# Shaping a minibinder against a Methanofollis regulator

Our target was a putative transcriptional regulator from Methanofollis, or possibly one domain of it. Its binding site lay along a helix, with nearby loops and a strand around it.

Target sequence: MIEQRISLNTIERPQGSGVDEHLAWFCESLGLTNGRDLENIAQQVVLEVLAEIAAERGVASETLAGHLEITPGRVNHHVRNLTLAGLLYRKKKLIYLRGGSLTAAVEEMRKDADRIFDDLQEVAEVLDGAMGIRRG

Starting minibinder, 64 residues: ETEEELEELDSLDIAYFAEVAEEAGGTITREEAFALVRRFLQNDDIPDELLERAYARYERRRAQ

Predicted starting complex, target first:
Amino acid sequence: MIEQRISLNTIERPQGSGVDEHLAWFCESLGLTNGRDLENIAQQVVLEVLAEIAAERGVASETLAGHLEITPGRVNHHVRNLTLAGLLYRKKKLIYLRGGSLTAAVEEMRKDADRIFDDLQEVAEVLDGAMGIRRG
Amino acid sequence: ETEEELEELDSLDIAYFAEVAEEAGGTITREEAFALVRRFLQNDDIPDELLERAYARYERRRAQ
């Protein structure tokens, strides 16, 4: 079972200073957008959640569907993808940013990645030992 | 999340994949829907019973 899916892409930082440009870079860097998201729905979902966090509340899926004028299935798809990445979470049918801000969400994702690499290192040591690989 | 909440979320996953198929001029079978949900969530351990209830929920909603 996959509990989390973190993707990382190395992409050149935007030249400008606009919110949309930075948000697009942010989402693409985390593998949250691809060629099939032609309307940038993932980016729009994040922007709507940020607006509601600024108003100190969570976001209902129905609100996202209404504001973005998309189906509940499309809302759910993007929210589940963002949740699997570790950016969002659901509580009492509302959607929130982990930690209450993008900065905090990134810090939480960093901790998640640290745990993943700690596990990978432990397993690598076990496999090296099993194969008789010398310290090097 | 409760079983009922998971059913609803998975039924919406199925609706999404059905919409994608329709946009490409096709349809999906029940078995394809289950495979797509498991692949998307990368979880082969999702109980068949849960996906069957989610599919039934999707079918009822579509018929309305």
């Amino acid at each position: 079972m996959i509990e989390q899916r973190i993707s990382l892409n190395t992409i050149e930082r935007p030249q400008g200073s606009g919110v949309d440009e930075h948000l697009a870079w942010f989402c693409e860097s985390l593998g949250l957008t691809n060629g099939r998201d032609l309307e940038n729905i993932a980016q729009q979902v994040v922007l709507e959640v940020l607006a509601e966090i600024a108003a100190e509340r969570g976001v209902a899926s129905e609100t996202l569907a209404g504001h973005l004028e998309i189906t509940p299935g499309r809302v759910n798809h993007h929210v589940r993808n963002l949740t699997l990445a570790g950016l969002l979470y659901r509580k009492k049918k509302l959607i929130y940013l982990r930690g209450g801000s993008l900065t905090a969400a990134v810090e939480e994702m960093r901790k998640d990645a640290d745990r993943i690499f700690d596990d990978l290192q432990e397993v690598a040591e076990v496999l090296d030992g099993a194969m008789g690989i010398r310290r090097g | 999340e409760t079983e009922e909440e998971l059913e609803e979320l998975d039924s919406l996953d199925i609706a999404y994949f059905a919409e994608v198929a329709e946009e490409a001029g096709g349809t999906i079978t029940r078995e394809e829907a289950f495979a797509l949900v498991r692949r998307f969530l990368q979880n082969d351990d999702i109980p068949d019973e849960l996906l069957e209830r989610a599919y039934a929920r999707y079918e009822r909603r579509r018929a309305q």

All structures and outcomes here were computed, so real binding may differ.

At the start, the binder's first helix ran along the target from T71 to R80, a stretch rich in basic and polar side chains. Binder F40 and L41, on the second helix, met target R80, and the following loop reached the target's N-terminus. Each variant was built on the baseline, the best design so far, and compared with it.

## D10Y+F40V+L41R+Q42Y

Here D10Y+F40V+L41R+Q42Y raised predicted binding and became the baseline. In the loop, Q42 had touched target I2 and shared a backbone hydrogen bond with it. Y42 lost that bond but lay against target I2 and L84 and hydrogen-bonded to R5, plausibly a good use of a greasy ring with a polar tip.

The rest looked costly. Y10 gave up a salt bridge to target R80, V40 kept only R80 among F40's partners, and R41 put a positive charge beside that same arginine. No mutation could be credited alone.

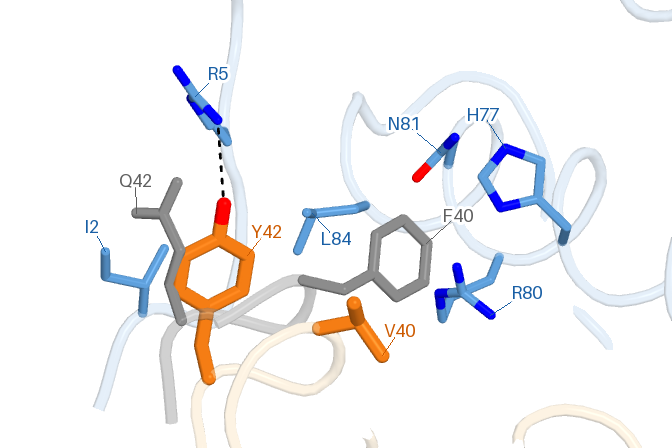
Q42Y and F40V near target I2, R5, R80 and L84, with old side chains gray, new ones orange and target residues blue. These views use one predicted model apiece and draw its polar contacts as dashes; the text counts only contacts that most of the models share.

## Y10F+Y16F+Y42D+N43D

Predicted binding, given Y10F+Y16F+Y42D+N43D, dropped. F16 still rested on target G73, R74 and H77, but lacked the hydroxyl for a hydrogen bond to H77. D42 contacted target M1 and I2 while losing R5 and L84, D43 let go of M1, and position 10 stayed clear of the target. The lost tyrosine contacts at 16 and 42 were the likeliest costs.

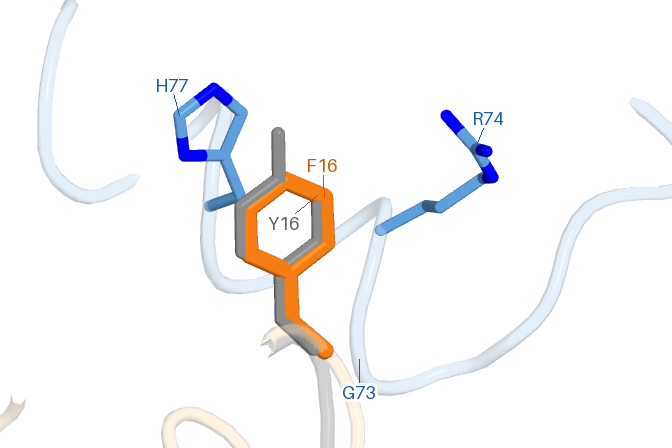
Y16F beside target G73, R74 and H77.

## L9H+D13E+Y16T+N43I

L9H+D13E+Y16T+N43I seemed to hurt predicted binding badly. The binder could no longer be placed reliably, leaving only the old contacts to reason from. D13 had linked target N76 and R80, and glutamate, though still acidic, may have been too long. Threonine could hardly cover the surface under Y16.

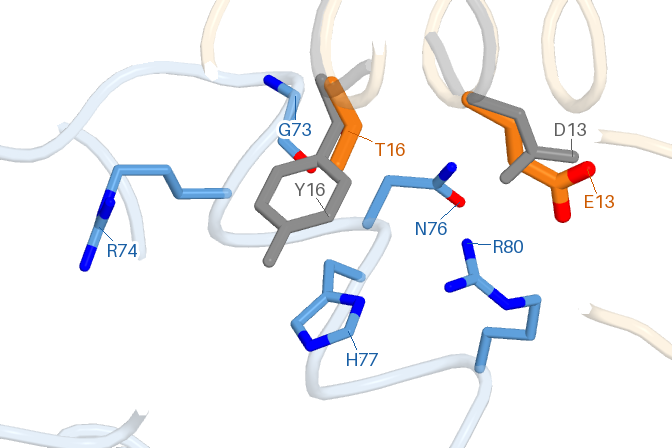
Y16T and D13E overlaid on the baseline pose, near target N76, H77 and R80.

## Y16T+D44F

With Y16T+D44F, predicted binding went far down, and the pose was again uncertain. Binder D44 had no lasting target contact, so suspicion fell on the missing ring at 16, although a new greasy residue in the loop could also have mattered.

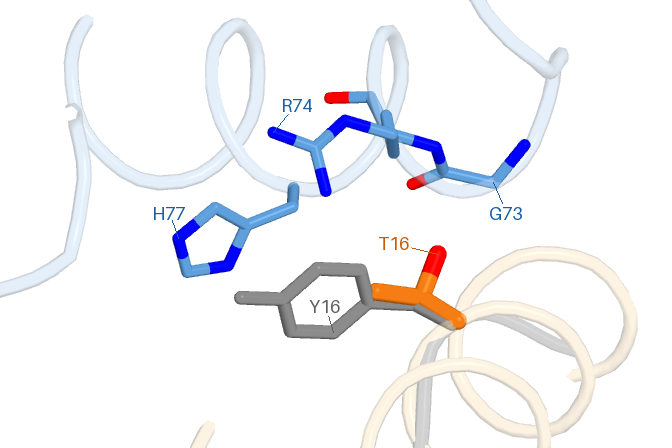
Y16T on the baseline pose, facing target G73, R74 and H77.

## L9V+Y16F+E19M+D44T

Here L9V+Y16F+E19M+D44T lowered predicted binding sharply, leaving no dependable pose. Y16F had appeared earlier with the pose intact, suggesting that other mutations contributed. E19 had hydrogen-bonded to target T71 and paired with R74, and methionine offered neither its polarity nor its charge.

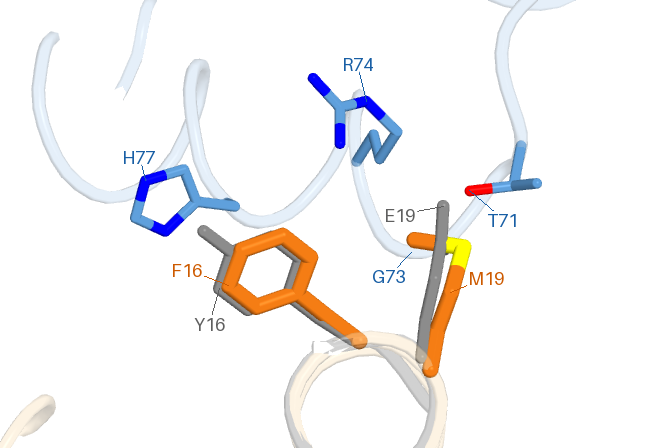
Y16F and E19M superimposed on the baseline pose, near target T71, R74 and H77.

## D13Y+Y16L

Modelled binding, given D13Y+Y16L, fell steeply, and the binder's placement became unclear. Tyrosine at 13 removed the charge facing target R80. Leucine at 16 was hydrophobic, but lacked both the flat face and the hydroxyl that had met target H77.

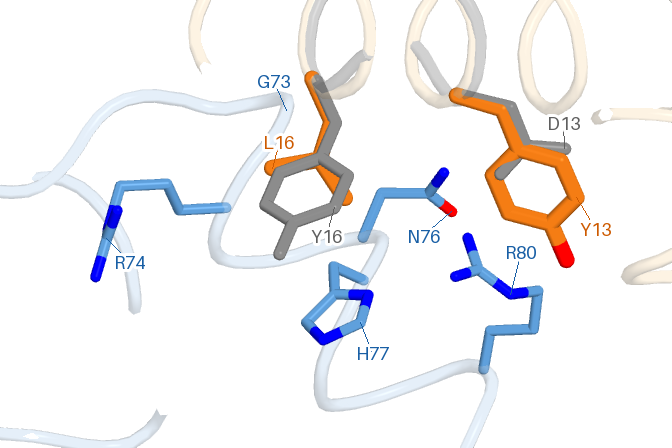
Y16L and D13Y on the baseline pose, beside target N76, H77 and R80.

## E5Q+Y16K

E5Q+Y16K looked very harmful to predicted binding, with no convincing complex. Binder E5 had only grazed target K93. Lysine at 16 was the stronger suspect, since it would trade a well-seated ring for a positive charge near target R74.

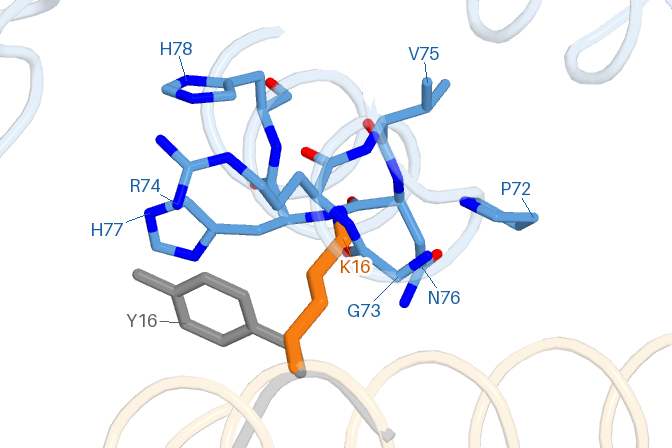
Y16K overlaid on the baseline pose, with target P72 through H78.

## D13L+E19Y

What happened with D13L+E19Y was that predicted binding plunged and the pose lost definition. Both mutations removed acids from the first helix, one paired with target R80 and the other with R74. This arginine-rich surface probably needed that complementary charge.

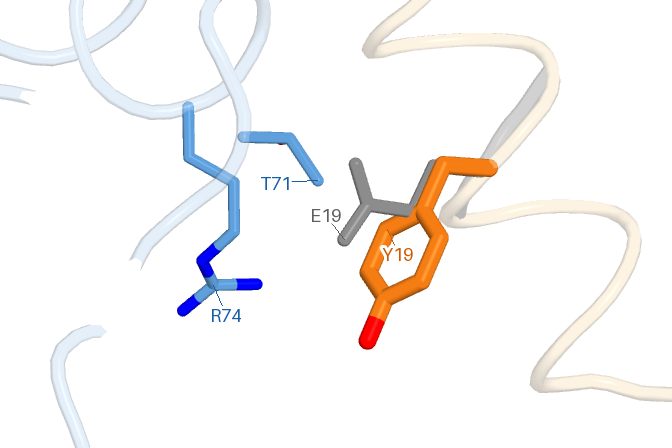
E19Y on the baseline pose, next to target T71 and R74.

## E1D+E5H

Here E1D+E5H greatly lowered predicted binding, and no trustworthy pose emerged. Binder E1 and E5 had merely brushed target R90 and K93, respectively. Such faint contacts did not explain so large a loss.

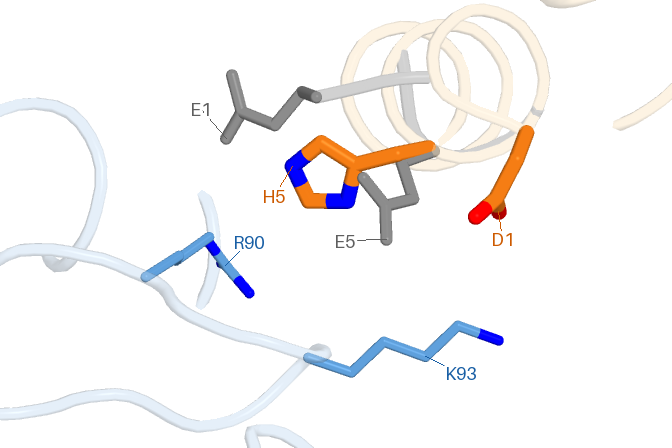
E1D and E5H superimposed on the baseline pose, near target R90 and K93.

## E5D+Y42Q

Predicted binding, given E5D+Y42Q, dropped, even though D5 gained a salt bridge to target K93. Q42 touched target M1 and I2 and bonded to the I2 backbone, but lost R5 and L84, much as aspartate had. Binder L9 also lost its backbone hydrogen bond to target N76. The new ion pair apparently could not offset these losses.

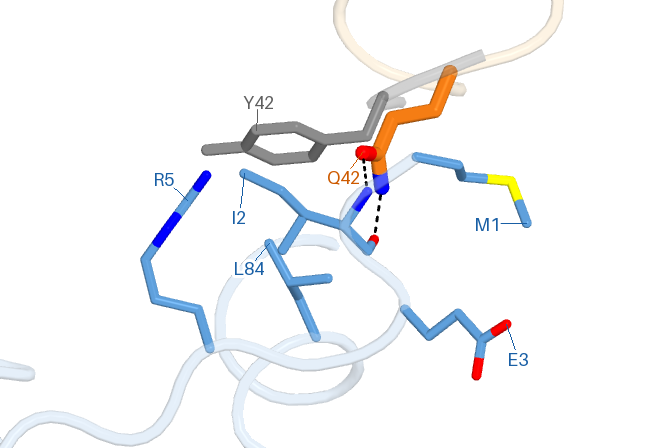
Y42Q among target M1, I2, R5 and L84.

## V40A+D45H

V40A+D45H seemed to help predicted binding, and we carried it forward as the baseline. Alanine still touched target R80, and loop position 45 had no stable target contact before or after. The visible gain was nearby, where binder Y42 formed a backbone hydrogen bond with target I2. A smaller residue at 40 may have let the loop settle closer, though H45 could have contributed.

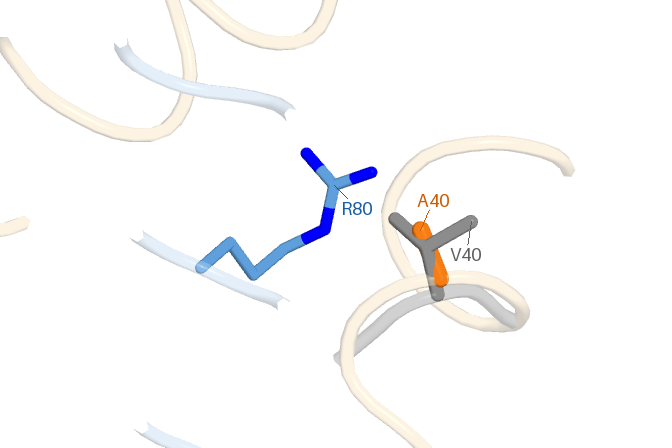
V40A against target R80.

## E19Q+E23R+Y42A+N43T

With E19Q+E23R+Y42A+N43T, predicted binding went down drastically and the pose was unresolved. In this baseline, binder E19 and E23 both paired with target R74. The variant neutralized one and reversed the other, while removing the ring that lay on target I2, R5 and L84. Either patch could have accounted for the loss.

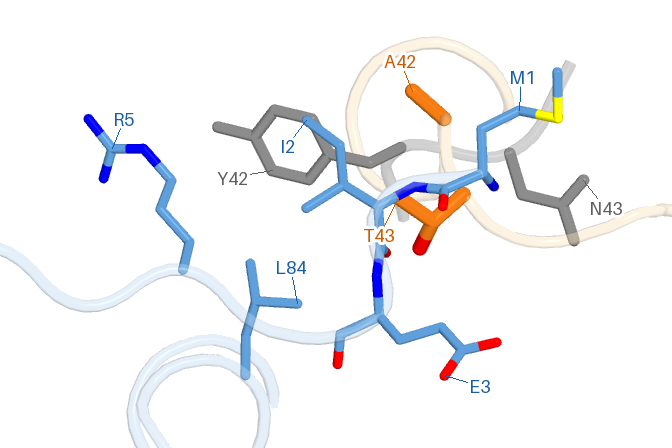
Y42A and N43T overlaid on the baseline pose, near target M1, I2, R5 and L84.

## E19Y+H45T

Here E19Y+H45T cut predicted binding severely, without a reliable placement. As H45 had no regular target partner, the simpler explanation lay at 19. Tyrosine could hydrogen-bond in principle, but could not replace the salt bridge to target R74.

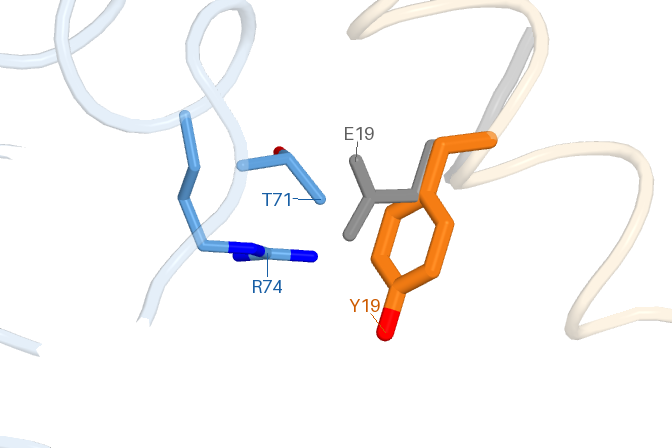
E19Y laid onto the baseline pose, beside target T71 and R74.

## L12F+Y42W

Modelled binding, given L12F+Y42W, dropped heavily, and the pose was doubtful. Binder L12 had nestled against target P72 and N76, and Y42 against I2, R5 and L84. Both replacements were bulkier, so one or both may have outgrown the space.

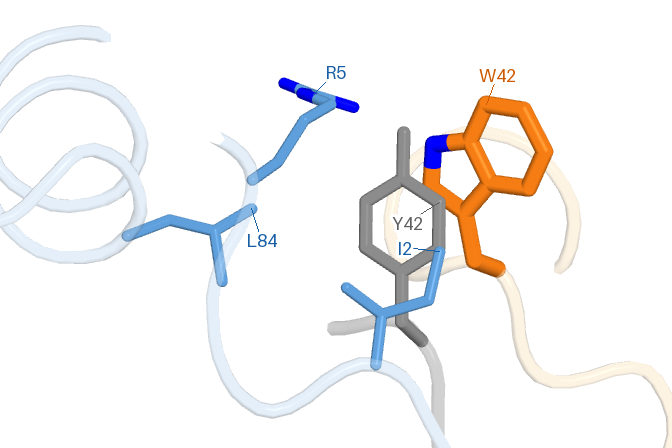
Y42W with target I2, R5 and L84.

## L12R+N43D

L12R+N43D appeared to damage predicted binding greatly, leaving the binder's position unsettled. N43 had hardly reached target M1, and N43D had once appeared without loss of the pose. That pointed toward arginine at 12, a long, charged chain where leucine had covered target P72.

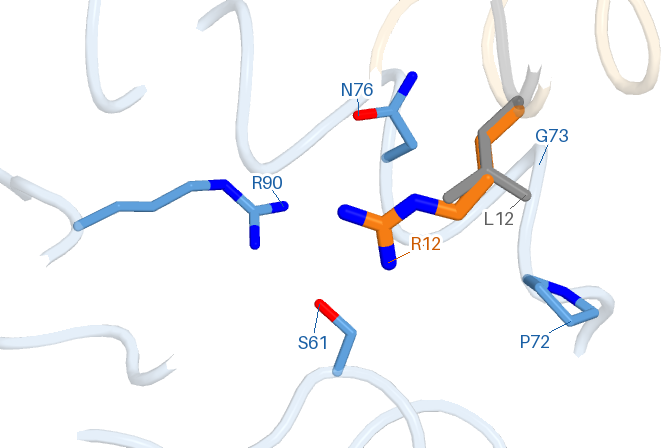
L12R on the baseline pose, near target P72, N76 and R90.

## D13Y+F17L+E23R+D44T

What happened with D13Y+F17L+E23R+D44T was that predicted binding collapsed, along with confidence in the pose. Binder F17 and D44 had made little or no target contact. More likely causes were losing the acid facing target R80 and turning the one facing R74 positive.

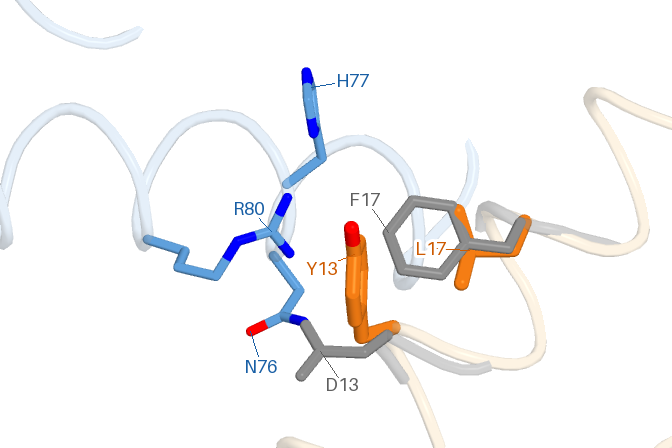
D13Y and F17L overlaid on the baseline pose, by target N76, H77 and R80.

## E5I+Y16F+E23Q+N43K

Here E5I+Y16F+E23Q+N43K lowered predicted binding markedly and gave no credible pose. The mutations removed the hydroxyl that met target H77 and an acid that met R74. They also made the binder less negative overall, probably unhelpful against this basic site.

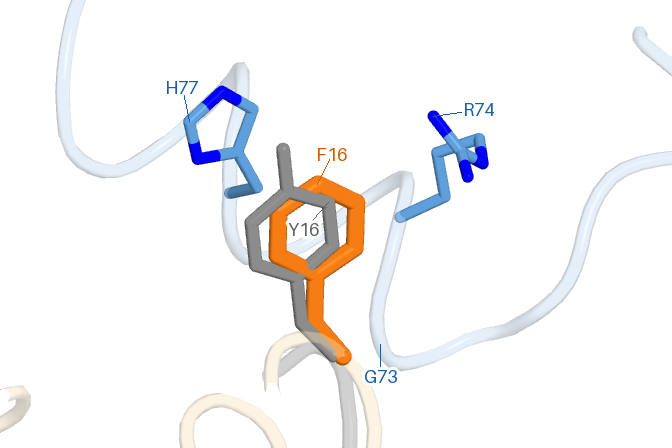
Y16F superimposed on the baseline pose, with target G73, R74 and H77.

## L9P+A40Q

Predicted binding, given L9P+A40Q, fell a long way, with the pose left uncertain. Binder L9 had touched target R90 and bonded through its backbone to N76, and proline could have distorted that helix. Glutamine at 40 may also have crowded target R80, although the bulkier F40 had fitted in the starting design.

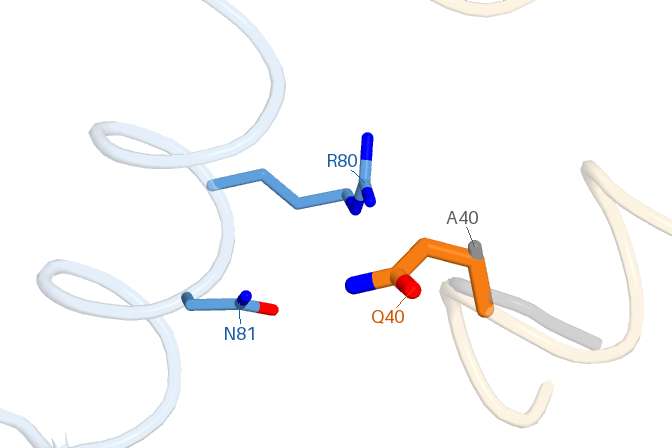
A40Q on the baseline pose, near target R80 and N81.

## What the target asked of a binder

The best design came from the V40A+D45H variant and differed from the start by D10Y+F40A+L41R+Q42Y+D45H. Its predicted binding was far better than the start's, and its interface was modelled with confidence.

Final sequence: ETEEELEELYSLDIAYFAEVAEEAGGTITREEAFALVRRARYNDHIPDELLERAYARYERRRAQ

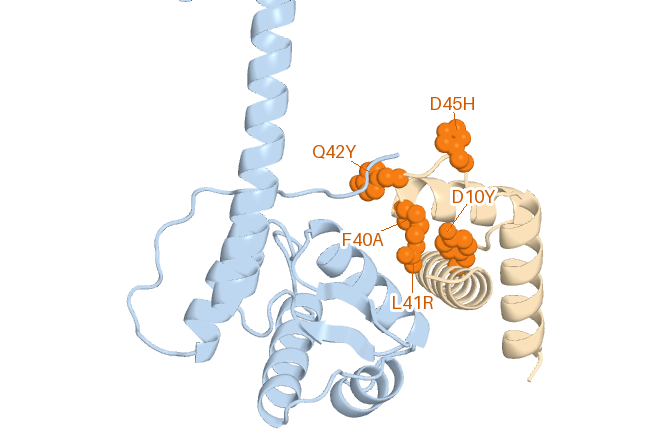
The whole final complex, with the target pale blue, the binder pale orange and side chains changed from the start as orange spheres.

Because mutations always came in groups, the lessons for single positions remained inferences. On the binder's first helix, the predictions favored leucines at 9 and 12 against target R90, N76 and P72, and tyrosine at 16 across G73, R74 and H77. They favored acids facing the arginines, with D13 meeting target R80 and N76, E19 meeting R74 and T71, and E23 also meeting R74.

Farther along, they favored a small residue at 40 beside target R80 and tyrosine at 42 against target I2, R5 and L84. Binder R41 was tolerated next to target R80, but was never shown to help by itself. The predictions argued against removing or reversing those acids, replacing the tyrosines at 16 and 42, adding bulk or charge at 12, and putting proline into the first helix.